# Mutations in a nanobody directed at the DUSP8 rhodanese domain

The target was the rhodanese domain of mouse dual specificity protein phosphatase 8 (DUSP8).

Target sequence: GPGGPLVIDSRSFVEYNSCHVLSSVNICCSKLVKRRLQQGKVTIAELIQPATRSQVDATEPQDVVVYDQSTRDASVLAADSFLSILLSKLDGCFDSVAILTGGFATFSSCFPGLCE

Starting nanobody, numbered sequentially along the chain: QVQLQESGGGLVQPGGSLRLSCAASGFTFYSFADNWVRQAPEKGLEWVSAIIQSGGRTYYKDSVKGRFTVSRDNAKNTLYLQMNSLKPEDAAQYYCAKLDIGSITGKIYRGQGTQVTVSS

Modelled complex:
């Protein structure tokens, strides 16, 4: 879209707070969040709403990119992994959903200046 | 057809200045960041500077901070790198690069580059 994709960091709060892709929003990896997503007791919009009010401009994104620490290929993820569940839920909400191949490890190695 | 064309390189004395340009055409994706990277034989490919699409903030490798300025002219779809106080260690082939973070692979597009030579 015109304002660019929403970039989601799906790592723990500690990992995100330490260093993350510029302008990314954290959906914190936890057993509670995973269970509530699986059960439909929380929506993606509810999980990102506080961060998007504070960190993104008024343009509503239509595309999303998600990353964890190091996943290169989403097709080999366990079906019950947090990233797999998150990707499934995002696919229903956005025009396109993709992962950042190789996760934060690869991104930060290639573009250290685009991490904060 | 996507194209990036770098220009403005040349031979300069230490302490001199050059302004590099990168004309972009044919891009239909959102570029997460417009980057300058450089390649010298002994160091391989090295990230130099970026201007991000969201908010337009600028970022620099520590060794060039204060000497280099990245900017963008959206009307001309052109990225610039103003290089002042050039040092021999800045000599390299300079490339502009657009990062399509929205693709599955995080695809990087870049041109043929422009040569910067710094000699006394």
């Amino acid at each position: 879209g015109p304002g660019g994709p929403l970039v989601i960091d799906s790592r723990s709060f500690v990992e995100y707070n330490s260093c993350h892709v510029l302008s990314s929003v954290n959906i914190c990896c936890s057993k509670l969040v995973k269970r509530r997503l699986q059960q439909g007791k929380v929506t993606i919009a509810e999980l990102i709403q506080p961060a998007t009010r504070s960190q993104v401009d008024a343009t509503e994104p239509q595309d999303v990119v998600v990353y964890d620490q190091s996943t290169r290929d989403a097709s080999v993820l366990a079906a019950d992994s947090f990233l797999s569940i998150l990707l499934s839920k995002l696919d229903g909400c956005f025009d396109s959903v993709a992962i950042l191949t190789g996760g934060f490890a690869t991104f930060s190695s290639c573009f250290p200046g685009l991490c904060e | 057809q996507v194209q990036l064309q770098e220009s403005g390189g040349g031979l300069v004395q230490p302490g001199g200045s050059l302004r590099l340009s990168c004309a972009a055409s044919g891009f239909t994706f959102y570029s997460f960041a417009d980057n300058w990277v450089r390649q010298a034989p002994e160091k391989g490919l090295e990230w130099v500077s970026a201007i991000i699409q969201s908010g337009g903030r600028t970022y620099y490798k520590d060794s060039v901070k204060g000497r280099f300025t990245v900017s963008r002219d959206n009307a001309k779809n052109t990225l610039y790198l103003q290089m002042n106080s050039l040092k021999p260690e800045d000599a390299a082939q300079y490339y502009c690069a657009k990062l399509d973070i929205g693709s599955i692979t995080g695809k990087i597009y870049r041109g043929q580059g422009t040569q910067v030579t710094v000699s006394s």

All structures and binding effects described here are model predictions, and experiments might show otherwise.

## 1. I52Y and S103D

Together, I52Y and S103D were expected to weaken binding relative to the starting design. Binder I52, in CDR2, had grazed target L22 and L114, while S103, in CDR3, had lain at the edge of target A98 and I99. The variant could not be placed reliably on the target. A bulky ring or a charge beside these nonpolar residues may have been responsible.

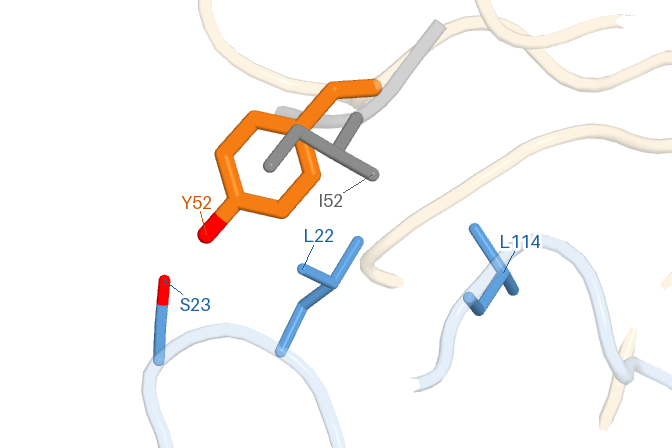
I52Y near target L22, S23 and L114, with the old side chain in gray, the new one in orange and target residues in blue. Here and below, any dashes link polar atoms that lie close in one sampled model; some don't hold up in repeat predictions, and the text doesn't count them.

## 2. A33V and I104L

A33V with I104L left the binder's predicted hold looser than that of the working design, still the starting sequence. Binder A33, in CDR1, had rested against target L114, and the backbone of I104, in CDR3, had hydrogen-bonded to target T101. No dependable pose emerged. Valine's branch may have crowded target L114, although the leucine could also have disturbed CDR3.

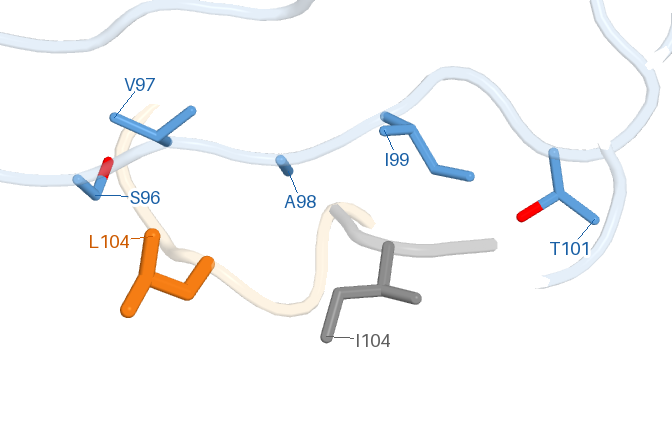
I104L superimposed on the earlier pose, near target S96, V97, A98, I99 and T101.

## 3. G102E and S103D

In simulations of the complex, the G102E and S103D variant was predicted to bind less favorably than the working design. These CDR3 neighbors had made only glancing contacts, G102 with target V65 and A98, and S103 with target A98 and I99. The new binding mode was uncertain, but adjacent carboxylates would plausibly be costly to strip of water against such a nonpolar surface.

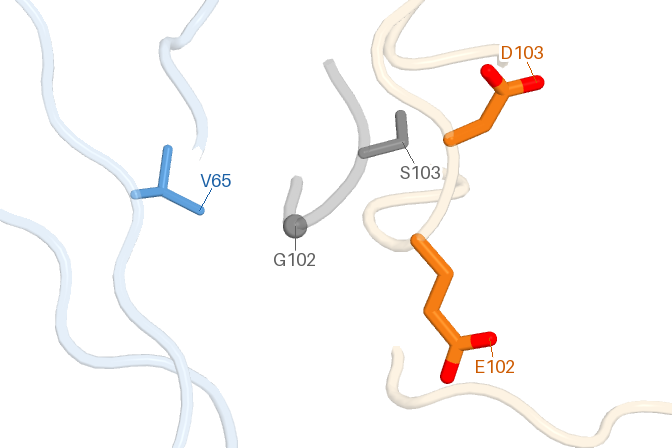
G102E and S103D superimposed on the earlier pose, near target V65.

## 4. S54G

With S54G, predicted binding came out about equal to that of the working design, and the mutation was not kept. Neither serine nor glycine at this CDR2 position made lasting contact with the target, so the hydroxyl appeared dispensable.

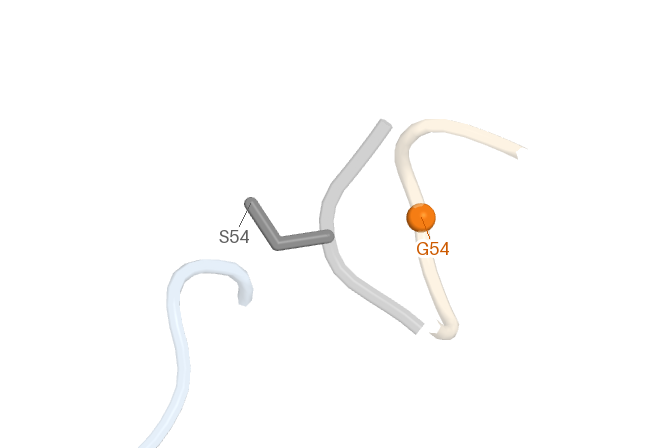
S54G with the old binder superimposed on the new pose and no target residue close enough to draw.

## 5. Y30V and S103G

In terms of modelled binding, the Y30V and S103G variant was essentially unchanged, and it was set aside. Binder Y30, in CDR1, had lain against target G4 and P5, whereas the smaller valine only brushed target G1 and P5. Binder G103 remained marginally in touch with target A98. Elsewhere, binder I101 exchanged target L100 for P5, and binder F32 lost target L114. The interface thus seemed able to absorb some repacking.

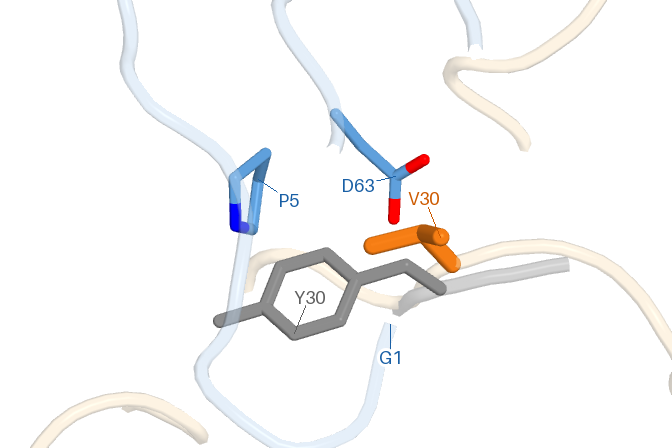
Y30V near target G1, P5 and D63, with the old binder superimposed on the new pose.

## 6. A50R and S103I

The predicted effect of A50R with S103I was to weaken binding. The methyl group of binder A50, in CDR2, had sat against target L114, while binder S103 had hardly reached target A98 and I99. The variant found no convincing pose. A long, charged arginine in a small nonpolar space was a likely cause, but the isoleucine could not be excluded.

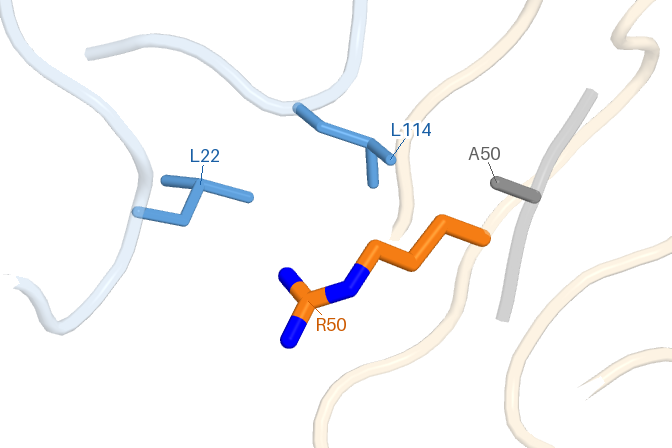
A50R near target L22 and L114.

## 7. A33T

A33T alone was expected to weaken binding. Alanine at this binder position had contacted target L114, and with threonine the complex was no longer well defined. Threonine branches at the β-carbon, as did the valine in variant 2, suggesting that this site had little room for bulk close to the backbone.

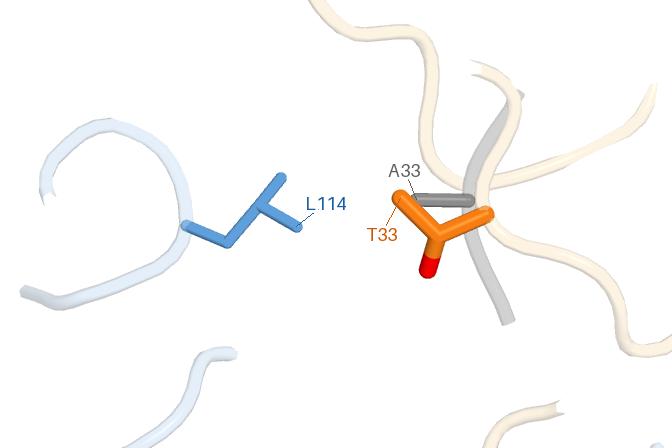
A33T superimposed on the earlier pose, beside target L114.

## 8. I101L

I101L left the computed hold on the target much as it was, and isoleucine was retained. Binder I101, in CDR3, had packed against target V65 and L100, of which leucine kept only L100. Either aliphatic shape apparently suited this hydrophobic patch.

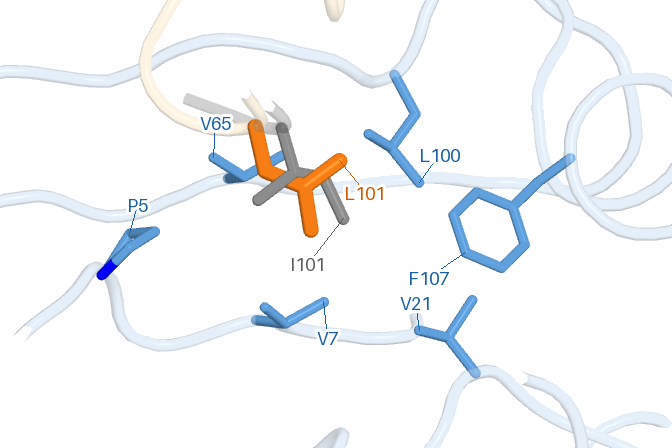
I101L among target P5, V7, V21, V65, L100 and F107.

## 9. F32W and S54H

In simulations, the F32W and S54H variant was predicted to bind about as favorably as the working design and was not adopted. In CDR1, tryptophan preserved phenylalanine's contacts with target V21, F107 and L114 and added P5. Binder H54 reached target G3, which serine had not, and hydrogen-bonded to its backbone. Binder I101 also gained target P5, but binder A33 and L99 lost target L114 and F111, respectively. These gains and losses may have cancelled.

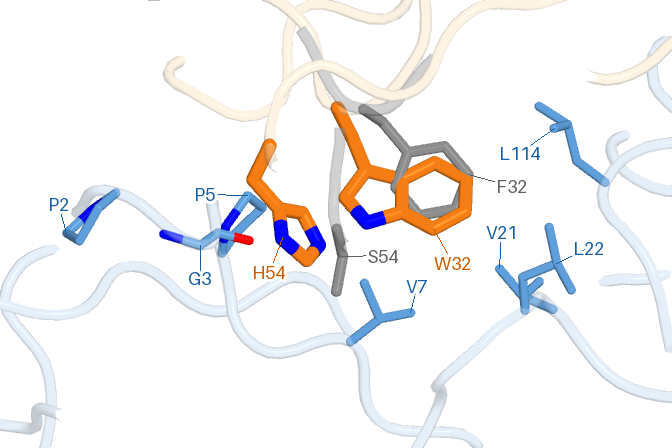
F32W and S54H near target G3, P5, V7, V21 and L114.

## 10. F32Q and Y59W

With F32Q and Y59W, predicted binding came out weaker than for the working design. Binder F32 had occupied a hydrophobic patch formed by target V21, F107 and L114, and Y59, in CDR2, had leaned on target L22. No reliable pose was obtained. Polar glutamine would be a poor substitute for a ring in that patch, although the larger tryptophan might also have fitted badly.

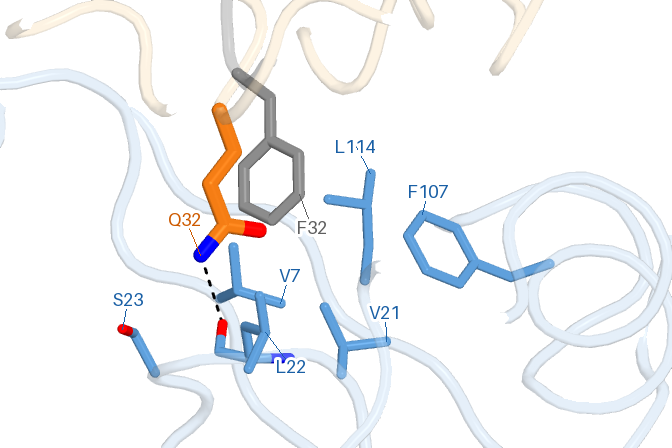
F32Q near target V7, V21, L22, F107 and L114.

## 11. G102L

Modelled binding of the G102L variant was impaired. Binder G102 had only skimmed target V65 and A98, and with leucine the binder's placement became uncertain. Since a nonpolar replacement also fared poorly, charge need not have explained variant 3. The loop may have required glycine's small size or its unusual range of backbone angles.

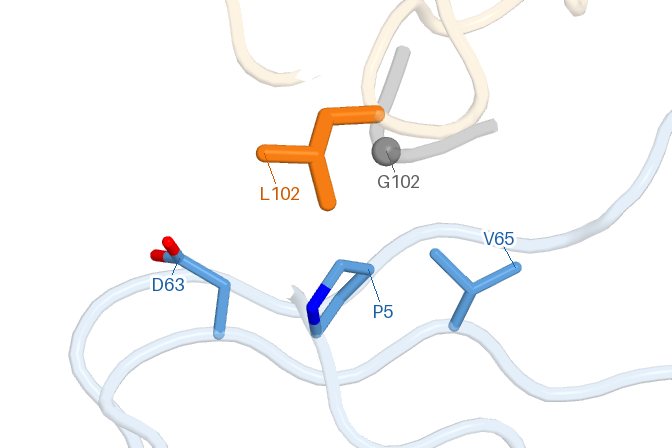
G102L near target P5, D63 and V65.

## 12. S103P and K107E

The predicted effect of S103P with K107E was to strengthen binding greatly, and this variant became the working design. Binder K107, in CDR3, had lacked a stable partner, whereas glutamate packed against target T101 and hydrogen-bonded to it. Binder P103 touched the target as lightly as serine had, now along S96, V97 and A98.

The contacts also shifted elsewhere. Target L114 gained binder I52 and Y59 as packing partners in place of F32 and A33, and binder F32 moved from target V21 to P5. Proline may have stiffened CDR3 in a suitable shape while glutamate anchored it, but their contributions were not separated.

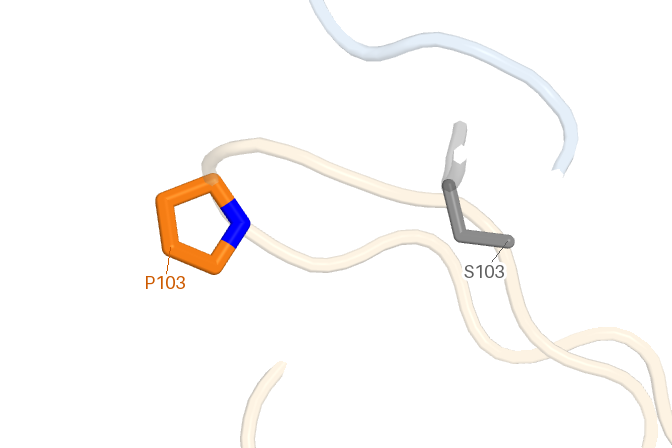
S103P with the old binder superimposed on the new pose and no target residue close enough to draw.

## 13. F32I and Q53H

F32I with Q53H was expected to weaken binding severely. In the new working design, binder F32 had rested on target P5 and V7, and Q53, in CDR2, had brushed target G3 and G4. The variant had no trustworthy pose. As in variant 10, the result was consistent with a need for an aromatic ring at binder position 32, but a second mutation again clouded the interpretation.

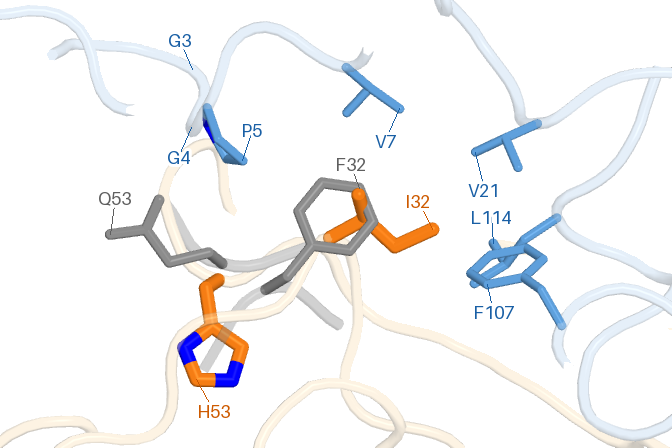
F32I and Q53H superimposed on the earlier pose, near target G3, G4, P5 and V7.

## 14. P103R

P103R left the predicted hold far looser than that of the working design. Arginine still grazed target V97 and A98, though no longer S96. Binder F29 even gained packing against target D63, as did binder F32 against target V21 and F107, so the contacts did not explain the decline. Loss of proline's backbone constraint, or the arrival of a bulky cation, may have been responsible.

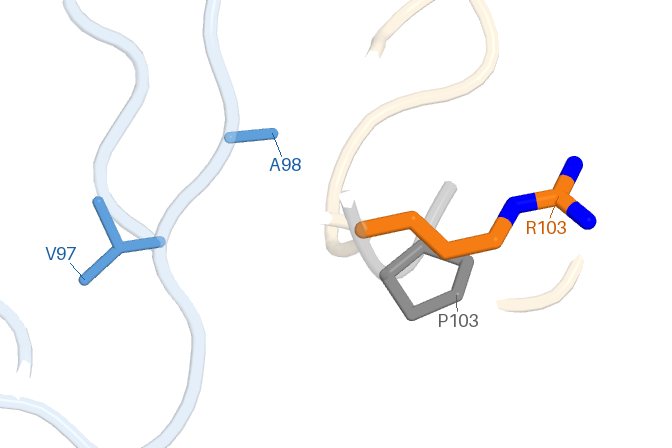
P103R beside target V97 and A98.

## 15. A33S

In simulations, the A33S variant was predicted to bind more favorably than the working design and replaced it. Binder A33 had by then been only marginally in contact with target L114, and serine lightly touched both target F111 and L114. No hydrogen bond to the target appeared that would account for the gain. Serine may have fitted because it carries a hydroxyl without threonine's branch, although threonine had been tried in the starting sequence.

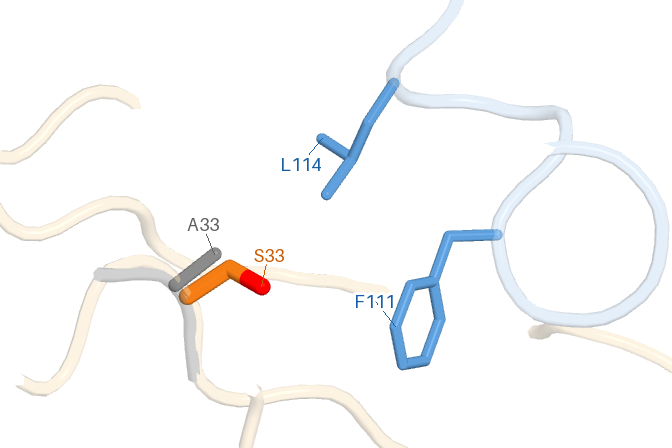
A33S beside target F111 and L114.

## 16. S33A and A50Q

With S33A and A50Q, computed binding came out far weaker than for the working design. Binder S33 had bordered target F111 and L114, and binder A50 had packed against the latter. The variant could not be positioned with confidence. Reverting the serine alone would have restored variant 12, which had a defined pose, so the loss of that pose pointed to glutamine. Like arginine earlier, it was probably too long and polar to lie against target L114.

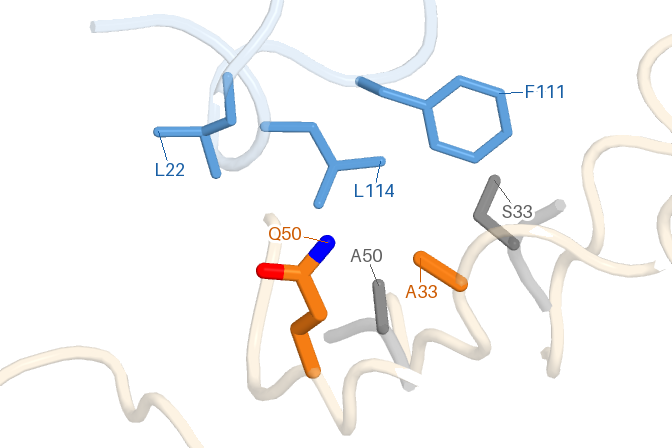
A50Q and S33A near target L22, F111 and L114.

## 17. S33Y and Y59A

Predicted binding of the S33Y and Y59A variant was heavily impaired. Binder Y33 reached much further than serine, contacting target V7, V21, F107 and L114 and hydrogen-bonding to the backbone of target L22. Binder A59, however, gave up tyrosine's packing against target L22 and L114 and scarcely reached G113. Binder Y30 and F32 also lost target G4 and V7, respectively. The new ring may have displaced its neighbors, or failed to compensate for the ring removed.

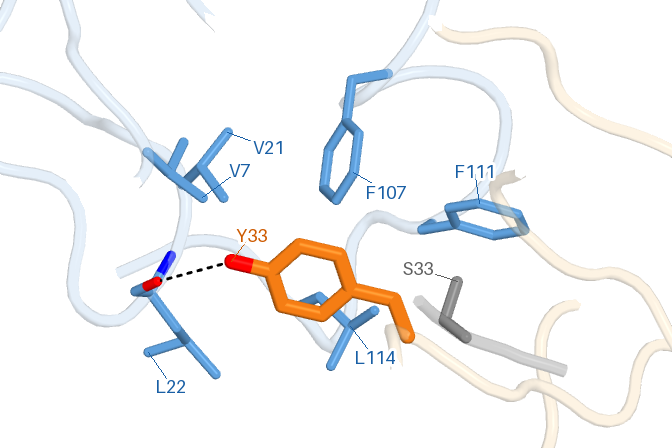
S33Y among target V7, V21, L22, F107, F111 and L114.

## 18. G106A

The modelled effect of G106A was to leave binding about as it was, and glycine was retained. Alanine preserved this CDR3 residue's backbone hydrogen bonds to target I99 and T101, and added packing against target V65 and L100. Binder Y30 gained a hydrogen bond to target D63 but lost G4, while binder F32 and L99 lost target V7 and F107, respectively. The methyl group thus appeared to redistribute contacts without net benefit.

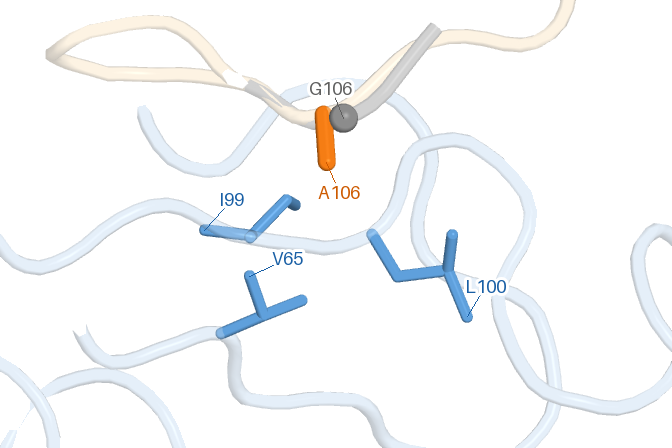
G106A near target V65, I99 and L100.

## The final design and what the predictions favored

The best design was variant 15, which carried A33S, S103P and K107E and was predicted to bind far better than the starting nanobody.

Final sequence: QVQLQESGGGLVQPGGSLRLSCAASGFTFYSFSDNWVRQAPEKGLEWVSAIIQSGGRTYYKDSVKGRFTVSRDNAKNTLYLQMNSLKPEDAAQYYCAKLDIGPITGEIYRGQGTQVTVSS

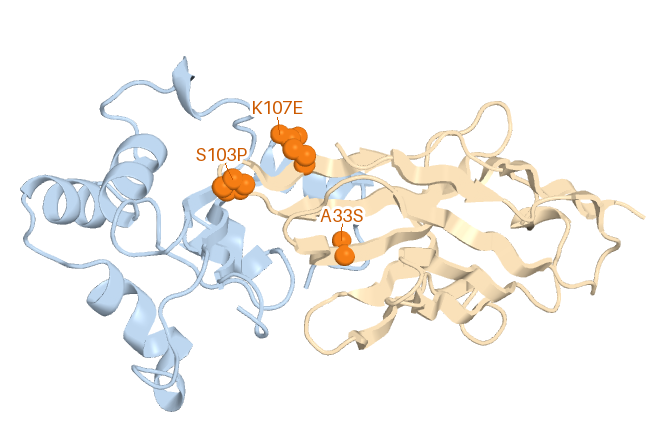
The final complex, with the target in pale blue, the binder in pale orange and the side chains introduced by A33S, S103P and K107E as orange spheres.

The predictions favored a binder that covered the target's hydrophobic surface with mostly aliphatic and aromatic side chains. Binder A50, I52 and Y59 surrounded target L114, while binder N35, W47, A97 and I108 gathered around target F111. Binder L99 met target L100 and F107, and binder I101 met target V65. In CDR1, the ring of Y30 lay on target G4 and P5, and that of F32 on target V7.

CDR3 supplied the hydrogen bonds, with the backbones of I104 and G106 pairing with the target strand at I99 and T101. The favored loop combined glycine at 102, proline at 103 and a glutamate at 107 that bonded to target T101.

Elsewhere in the binder, the predictions favored serine at 33, alanine at 50 and, on the evidence of paired mutations only, an aromatic ring at 32 and tyrosine at 59. They argued against β-branching at 33, long polar side chains at 50, bulk at 102 and arginine at 103. Aspartate at 103 was also suspect, though never tried alone. New contacts were not in themselves a sign of better predicted binding, particularly when existing ones were lost in exchange.